# Mutating an antibody Fv against transcription elongation factor 1 homolog

This site on transcription elongation factor 1 homolog, a eukaryotic protein, mixes two kinds of chemistry. Its strands expose glutamate, glutamine, serine and threonine, while hydrophobic side chains lie among them and on neighbouring loops and a helical stretch. A binder has to cover the greasy patches while compensating the polar groups for the water it displaces.

Target sequence: MGKRKSRAKPPPKKRMDKLDTVFSCPFCNHGSSVECRIDMKNLIGEATCRICQETFSTTITALSEPIDIYSEWIDECEKVNNLDDDAA

Starting Fv: VH: QVQLVQSGAEVKKPGASVKVSCKAFGYTFTDHPIHWVRQAPGQGLEWVGWIVPEYDITRYAQKFQGRVTMTRDTSISTAYMELSRLRSDDTAVYYCARLVGIGEPRFDSWGQGTMVTVSS VL: DIQMTQSPSSVSASVGDRVTIACQASQYIFTHLNWYQQRPGKAPQLLIYAASTLHSGVPSRFSGSGSGTDFTLTINSLQPEDFATYYCQQYNLSPRTFGGGTKLEIK

In silico complex, binder last:
Amino acid sequence: MGKRKSRAKPPPKKRMDKLDTVFSCPFCNHGSSVECRIDMKNLIGEATCRICQETFSTTITALSEPIDIYSEWIDECEKVNNLDDDAA
Amino acid sequence: QVQLVQSGAEVKKPGASVKVSCKAFGYTFTDHPIHWVRQAPGQGLEWVGWIVPEYDITRYAQKFQGRVTMTRDTSISTAYMELSRLRSDDTAVYYCARLVGIGEPRFDSWGQGTMVTVSS
Amino acid sequence: DIQMTQSPSSVSASVGDRVTIACQASQYIFTHLNWYQQRPGKAPQLLIYAASTLHSGVPSRFSGSGSGTDFTLTINSLQPEDFATYYCQQYNLSPRTFGGGTKLEIK
Repeated sequence: MGKRKSRAKPPPKKRMDKLDTVFSCPFCNHGSSVECRIDMKNLIGEATCRICQETFSTTITALSEPIDIYSEWIDECEKVNNLDDDAA
Repeated sequence: QVQLVQSGAEVKKPGASVKVSCKAFGYTFTDHPIHWVRQAPGQGLEWVGWIVPEYDITRYAQKFQGRVTMTRDTSISTAYMELSRLRSDDTAVYYCARLVGIGEPRFDSWGQGTMVTVSS
Repeated sequence: DIQMTQSPSSVSASVGDRVTIACQASQYIFTHLNWYQQRPGKAPQLLIYAASTLHSGVPSRFSGSGSGTDFTLTINSLQPEDFATYYCQQYNLSPRTFGGGTKLEIK
């Protein structure tokens, strides 16, 4: 599912703040537990579960949104931690 | 003040199970995940899994999936790790550790370790 | 899984020396790295978190630095109680993984 917007939107006003926790944690499945944080100064996005405290960071662009960070986290979990359908 | 106290050493035969306890003192037990980490003699640290005591949610490292069960009793602030179908290469010191620091997670308190020896 | 490689695997040094221990991640982990000290026969203890932040009560002779894939733990003016094994640990992507350890032997 990793639906993603291309990076067409200007960045939010910098600031690491707590937004609504509308995402479910891929590790503990607790709903509304994932907080995404965007640091525009360093171009780092971070997703963290407030329940199990699993976390993920990734490089972002000026157009990145919280859903993009969360989607990358989900994709990385499948790629690194889960078996895939074959390969390796 | 924060302290994690584990149960004593165990000697088991292959095929048996072991259950290690980890009692928490000096903080609200349900506020923080408990991780289990083991260390075979002369070896490094290996993550086994975690439990979130508030919701009884667990996650295990893939190599232990199907053999490990983590539980807790919040009334006595105690976490447990049970490992079944023991093999000689499960011989290790098993540690519980408290995870703190949302956004900068770290193990700020560890139990003293429980030696589990599996031998015939 | 993200592999963490520590070097050297062991080092011998004298009291008062400056010692540097390296940790390398198999992929970019930003500053999502902790350092633990394990004295012989004891549980690990947190030294440094977020690559460079000293945990409460840790002597200032310990410092951490680095970002991305290359990280360093430095002990300035080695003391006898610093005889231990040091582990780095990443938390950028689950599962959390530890380096293989660096054993510091004090002559």

Nothing here is measured in a laboratory: the structures are computed, and each outcome rests on a prediction model's score for the interface. Numbering is sequential along each chain, not by an antibody scheme. Binder residues are labelled VH or VL, and unlabelled numbered residues belong to the target.

## Round 1: VL p.Ser94Asn

With VL p.Ser94Asn in CDR-L3, predicted binding is reduced, and the starting design remains the running best. The serine rests against target Phe27 and hydrogen-bonds to Glu54. The mutant cannot be placed reliably on the target, so its contacts are unknown. Asparagine is polar too, but larger, which suggests that space here may be limited.

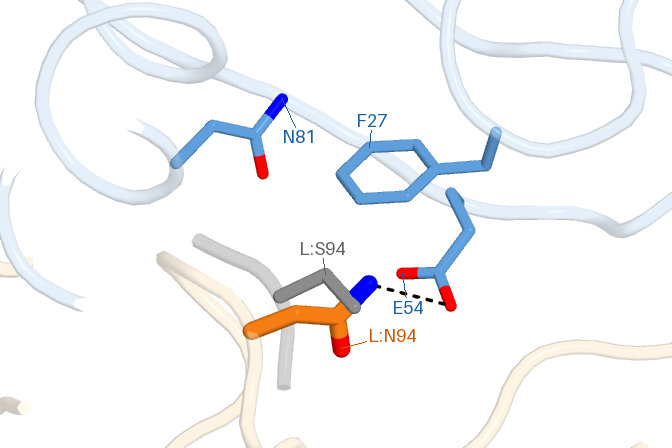
VL p.Ser94Asn is shown with the old side chain in gray, the new one in orange, and target Phe27, Glu54 and Asn81 in blue. In every panel, a dashed line is a polar contact in that particular model; the description keeps to bonds found in a majority of the models.

## Round 2: VH p.Pro33Trp and VH p.Trp50Asp

Combining VH p.Pro33Trp in CDR-H1 with VH p.Trp50Asp in CDR-H2 gives a predicted loss, and neither is kept. The proline lies against Cys52 and Gln53, while the original tryptophan covers Phe27, Cys28 and Cys52 and hydrogen-bonds to Glu54.

The model finds no trustworthy binding arrangement for the double mutant. Aspartate plausibly makes a poor cover for a hydrophobic patch, and an indole replacing proline may crowd its neighbours, but the two effects cannot be separated.

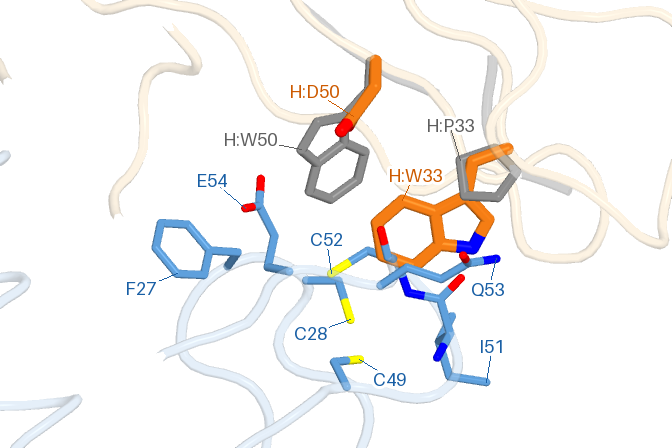
VH p.Pro33Trp and VH p.Trp50Asp are laid onto the earlier design's pose, near target Phe27, Cys28, Cys52, Gln53 and Glu54.

## Round 3: VH p.Ile102Asp

VH p.Ile102Asp in CDR-H3 leaves predicted binding essentially unchanged and is not adopted. Isoleucine leans on Gln53, which the aspartate only grazes. Packing also lapses between VH Pro33 and Gln53, VH Pro105 and Thr55, and VL His32 and Ser57. These contacts seem to count for little in this background.

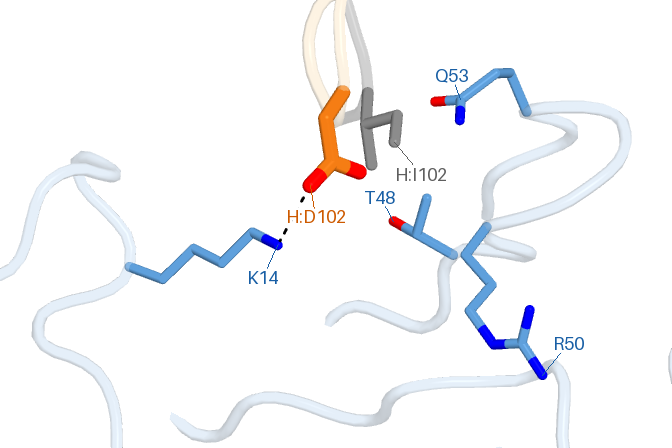
VH p.Ile102Asp appears with target Lys14, Thr48, Arg50 and Gln53.

## Round 4: VH p.Pro105Gln and VL p.Leu93Trp

The pair VH p.Pro105Gln in CDR-H3 and VL p.Leu93Trp in CDR-L3 is about level by the score, so the running best stands. Glutamine exchanges the proline's contact with Thr55 for a hydrogen bond to the Gln53 backbone. Tryptophan retains the leucine's contacts with Glu76 and Val80 and extends to Phe56 and Trp73.

Elsewhere, VH Ile102 reaches Thr48, but other contacts disappear, including that of VH Trp50 with Phe27. Gains and losses may be cancelling.

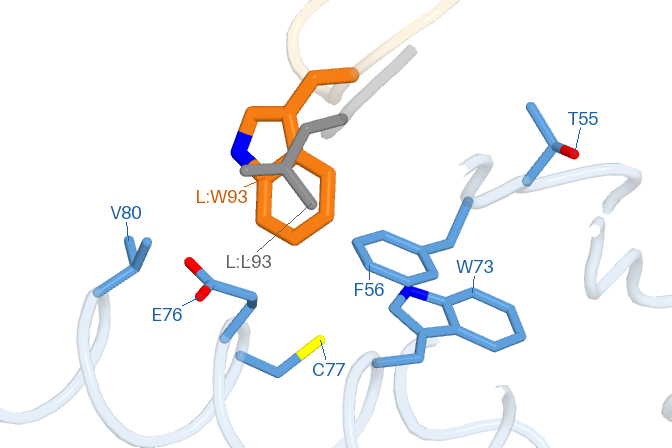
VL p.Leu93Trp is drawn with target residues including Phe56, Trp73, Glu76 and Val80.

## Round 5: VH p.Phe107Leu

Predicted affinity holds steady with VH p.Phe107Leu in CDR-H3, and the phenylalanine stays. Neither side chain touches the target consistently, which fits the neutral result. The only contact lost is between VH Pro33 and Gln53.

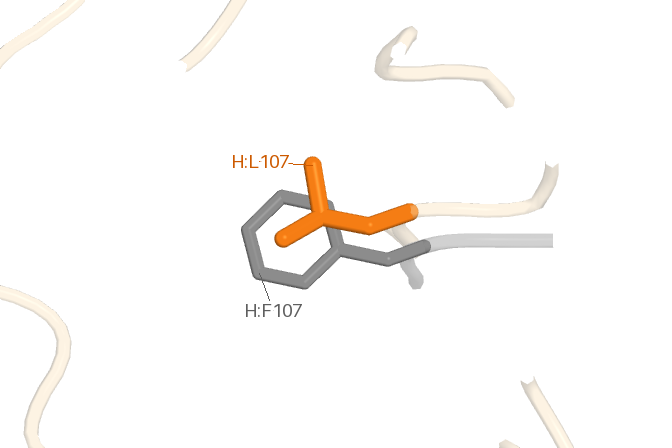
VH p.Phe107Leu is shown with no target residue close enough to draw.

## Round 6: VL p.His32Lys

The modelled interface improves with VL p.His32Lys in CDR-L1, and this design becomes the running best. Histidine touches and hydrogen-bonds to Ser57. Lysine preserves both interactions and also lies along Glu46 and Thr55, forming a salt bridge with the first and a hydrogen bond with the second.

A long, flexible cation probably suits this spot because it can reach a carboxylate and neighbouring hydroxyls together. The gain comes despite VH Pro33 losing touch with Gln53.

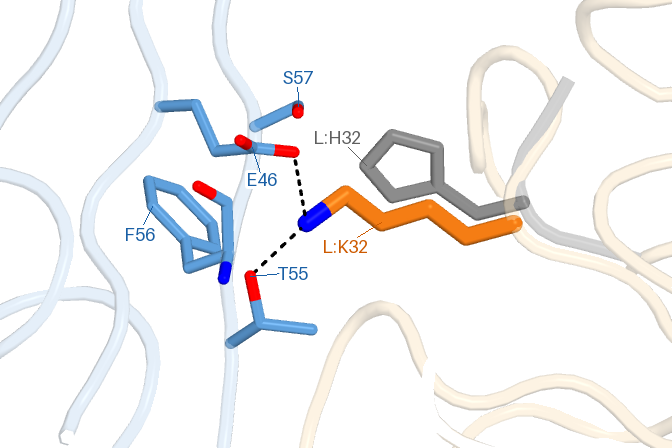
VL p.His32Lys is shown beside target Glu46, Thr55, Phe56 and Ser57.

## Round 7: VL p.Asn92Pro

VL p.Asn92Pro in CDR-L3 is inferior by the score and is discarded. Asparagine sits against Phe56 and hydrogen-bonds to the Ser57 backbone, whereas proline merely skims that strand. VL Lys32 also loses its hold on Thr55, although VH Pro33 gains Gln53 and VH Gln62 gains Asp84. Proline has no hydrogen-bond donor and restricts loop geometry, and either property could explain the result.

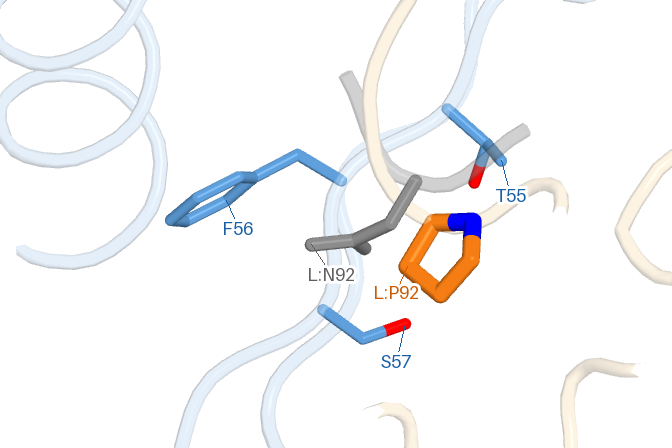
VL p.Asn92Pro appears with target Thr55, Phe56 and Ser57.

## Round 8: VL p.Tyr91Leu

After VL p.Tyr91Leu in CDR-L3, predicted binding is about the same, so tyrosine is retained. The aromatic ring rests on Thr55, which leucine hardly reaches. New contacts of VH Pro33 with Gln53, VH Ile102 with Thr48 and VL Arg96 with Glu54 may make up the difference.

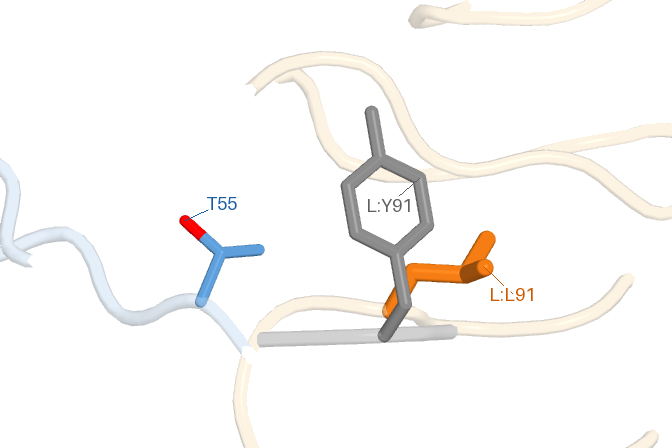
VL p.Tyr91Leu is drawn next to target Thr55.

## Round 9: VL p.Phe30Ile and VL p.Leu93Tyr

Together, VL p.Phe30Ile in CDR-L1 and VL p.Leu93Tyr in CDR-L3 lower predicted affinity, and both are dropped. Isoleucine meets Ile44, Ser57 and Thr58, just as phenylalanine does. Tyrosine keeps the leucine's current contacts with Phe56 and Glu76 but gives up Val80.

Although some contacts form elsewhere, VL Lys32 loses its hydrogen bond to Thr55 and its packing against Thr55 and Ser57. Disturbing that lysine is a possible cause, but neither mutation can be singled out.

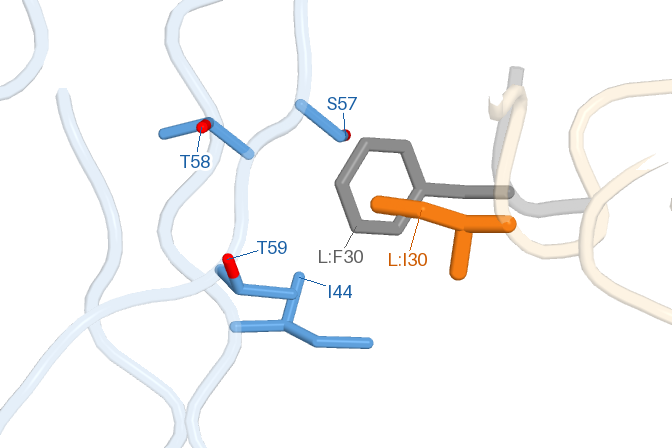
VL p.Phe30Ile is shown with target Ile44, Ser57, Thr58 and Thr59.

## Round 10: VH p.His32Leu and VL p.Asn92Gln

VH p.His32Leu in CDR-H1 and VL p.Asn92Gln in CDR-L3 bring a predicted gain, and both enter the running best. At VH position 32, old and new side chains alike only brush Gln53. The VL glutamine loses the asparagine's Phe56 contact but, unlike proline, maintains the hydrogen bond to the Ser57 backbone.

Gln53 gains hydrogen bonds with the backbones of VH Leu99 and VH Gly101, plus contact with VH Pro33, while VL Leu93 leaves Val80. A better fit around Gln53 may underlie the gain, which belongs to the pair.

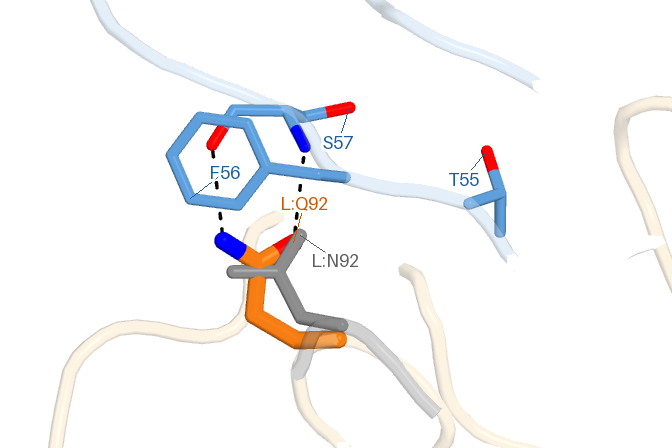
VL p.Asn92Gln appears beside target Thr55, Phe56 and Ser57.

## Round 11: VL p.Ser94Gly

VL p.Ser94Gly in CDR-L3 is superior by the score and is carried forward. Serine in this background rests on Phe27, while glycine makes only glancing contact with Phe27 and Glu54. VH Arg59 gains a hydrogen bond to the Pro26 backbone, and VL Lys32 loses packing against Phe56 and Ser57.

Given the loss with asparagine, a reasonable inference is that less bulk or more backbone freedom lets the surrounding residues settle.

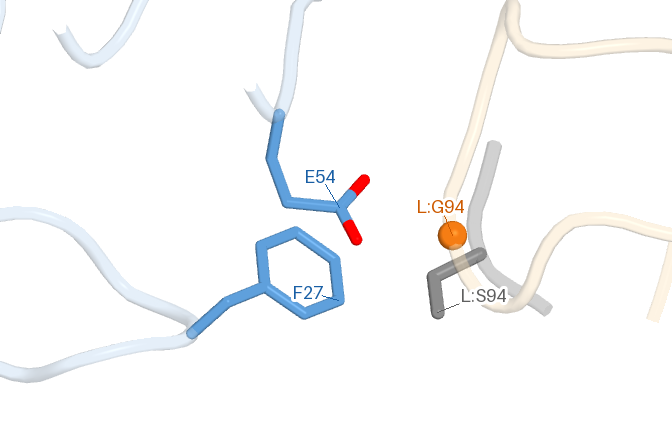
VL p.Ser94Gly is drawn with target Phe27 and Glu54.

## Round 12: VH p.Leu99Thr

The modelled interface deteriorates with VH p.Leu99Thr in CDR-H3, so leucine stays. Both residues hydrogen-bond to Gln53 through their backbone, and threonine replaces the leucine's packing with a side-chain hydrogen bond. However, the backbones of VH Gly101 and VH Ile102 lose their bonds to Gln53, and VH Val52 parts from Ile51. The added hydroxyl seems to come at the expense of an existing network.

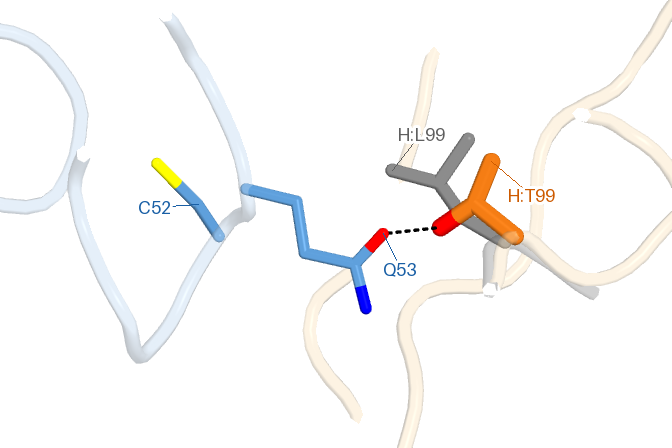
VH p.Leu99Thr is shown near target Cys52 and Gln53.

## Round 13: VH p.Tyr55Phe

VH p.Tyr55Phe in CDR-H2 makes no appreciable difference to predicted affinity and is not taken up. Either ring lies against His30 and Ile51, suggesting that the tyrosine hydroxyl is dispensable.

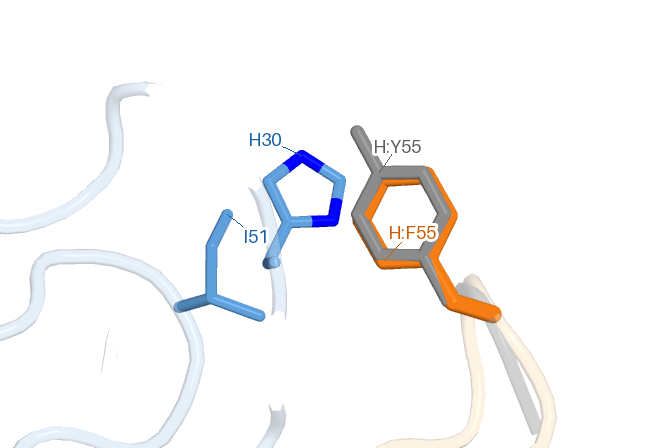
VH p.Tyr55Phe appears with target His30 and Ile51.

## Round 14: VL p.Arg96Trp

Predicted affinity is higher with VL p.Arg96Trp in CDR-L3, which joins the running best. Arginine forms a salt bridge with Glu54 and a hydrogen bond to the Gln53 backbone. Tryptophan instead presses against both residues and hydrogen-bonds to Glu54. VL Lys32 regains its packing with Ser57, while VH Gly101 loses its bond to Gln53.

The indole offers a broad, rigid surface along with a donor, and it may be less costly to bury than a charged, flexible arginine.

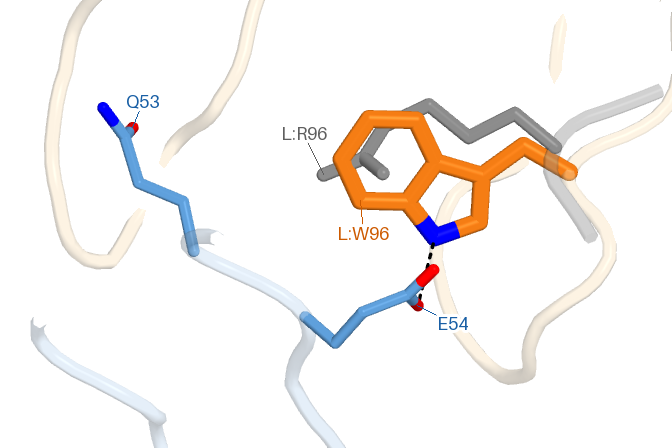
VL p.Arg96Trp is drawn beside target Gln53 and Glu54.

## Round 15: VH p.Pro105Thr

VH p.Pro105Thr in CDR-H3 produces a predicted loss and is set aside. Proline sits against Thr55, whereas threonine scarcely meets it or Gln53. Gln53 gains interactions with VH Pro33 and the VH Gly103 backbone but loses packing with VH Ile102. VL Tyr91 also leaves Thr55, and VL Leu93 leaves Phe56.

Threonine may fit this loop poorly. Proline need not be essential, since glutamine is tolerated in round 4, albeit alongside another mutation.

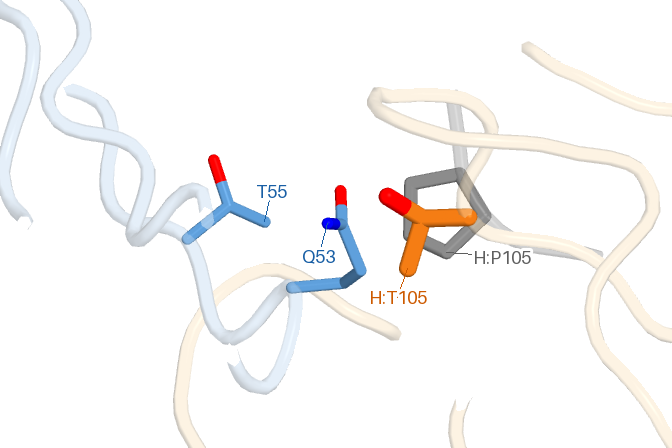
VH p.Pro105Thr is shown with target Gln53 and Thr55.

## The resulting design

The overall best is the design from round 14, which is far superior to the start by the score and has a confidently predicted interface. It carries VH p.His32Leu together with VL p.His32Lys, VL p.Asn92Gln, VL p.Ser94Gly and VL p.Arg96Trp.

Final Fv: VH: QVQLVQSGAEVKKPGASVKVSCKAFGYTFTDLPIHWVRQAPGQGLEWVGWIVPEYDITRYAQKFQGRVTMTRDTSISTAYMELSRLRSDDTAVYYCARLVGIGEPRFDSWGQGTMVTVSS VL: DIQMTQSPSSVSASVGDRVTIACQASQYIFTKLNWYQQRPGKAPQLLIYAASTLHSGVPSRFSGSGSGTDFTLTINSLQPEDFATYYCQQYQLGPWTFGGGTKLEIK

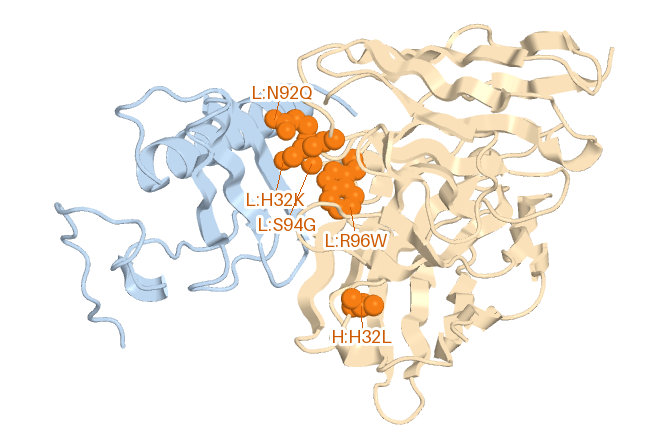
The whole final complex is shown with the target in pale blue, the binder in pale orange, and side chains that differ from the start as orange spheres.

## What this target wants from a binder

Along the target's strands, the predictions favor well-placed donors: lysine at VL 32 for Glu46, Thr55 and Ser57, an amide at VL 92 for the Ser57 backbone, and tryptophan at VL 96 against Gln53 and Glu54. They also favor glycine at VL 94, and a CDR-H3 that keeps VH Leu99 against Gln53 and VH Pro105 against Thr55.

Hydrophobic side chains complete the modelled interface. VH Trp50 covers Phe27, Cys28 and Cys52, an aromatic ring at VH 55 meets His30 and Ile51, and VL Phe30 and VL Leu93 reach Ile44 and Phe56, respectively.

The predictions disfavor asparagine at VL 94, proline at VL 92, threonine at VH 99 or VH 105, and the paired mutations of rounds 2 and 9. They suggest judging any new contact together with what it costs its neighbours, especially around Gln53 and Thr55.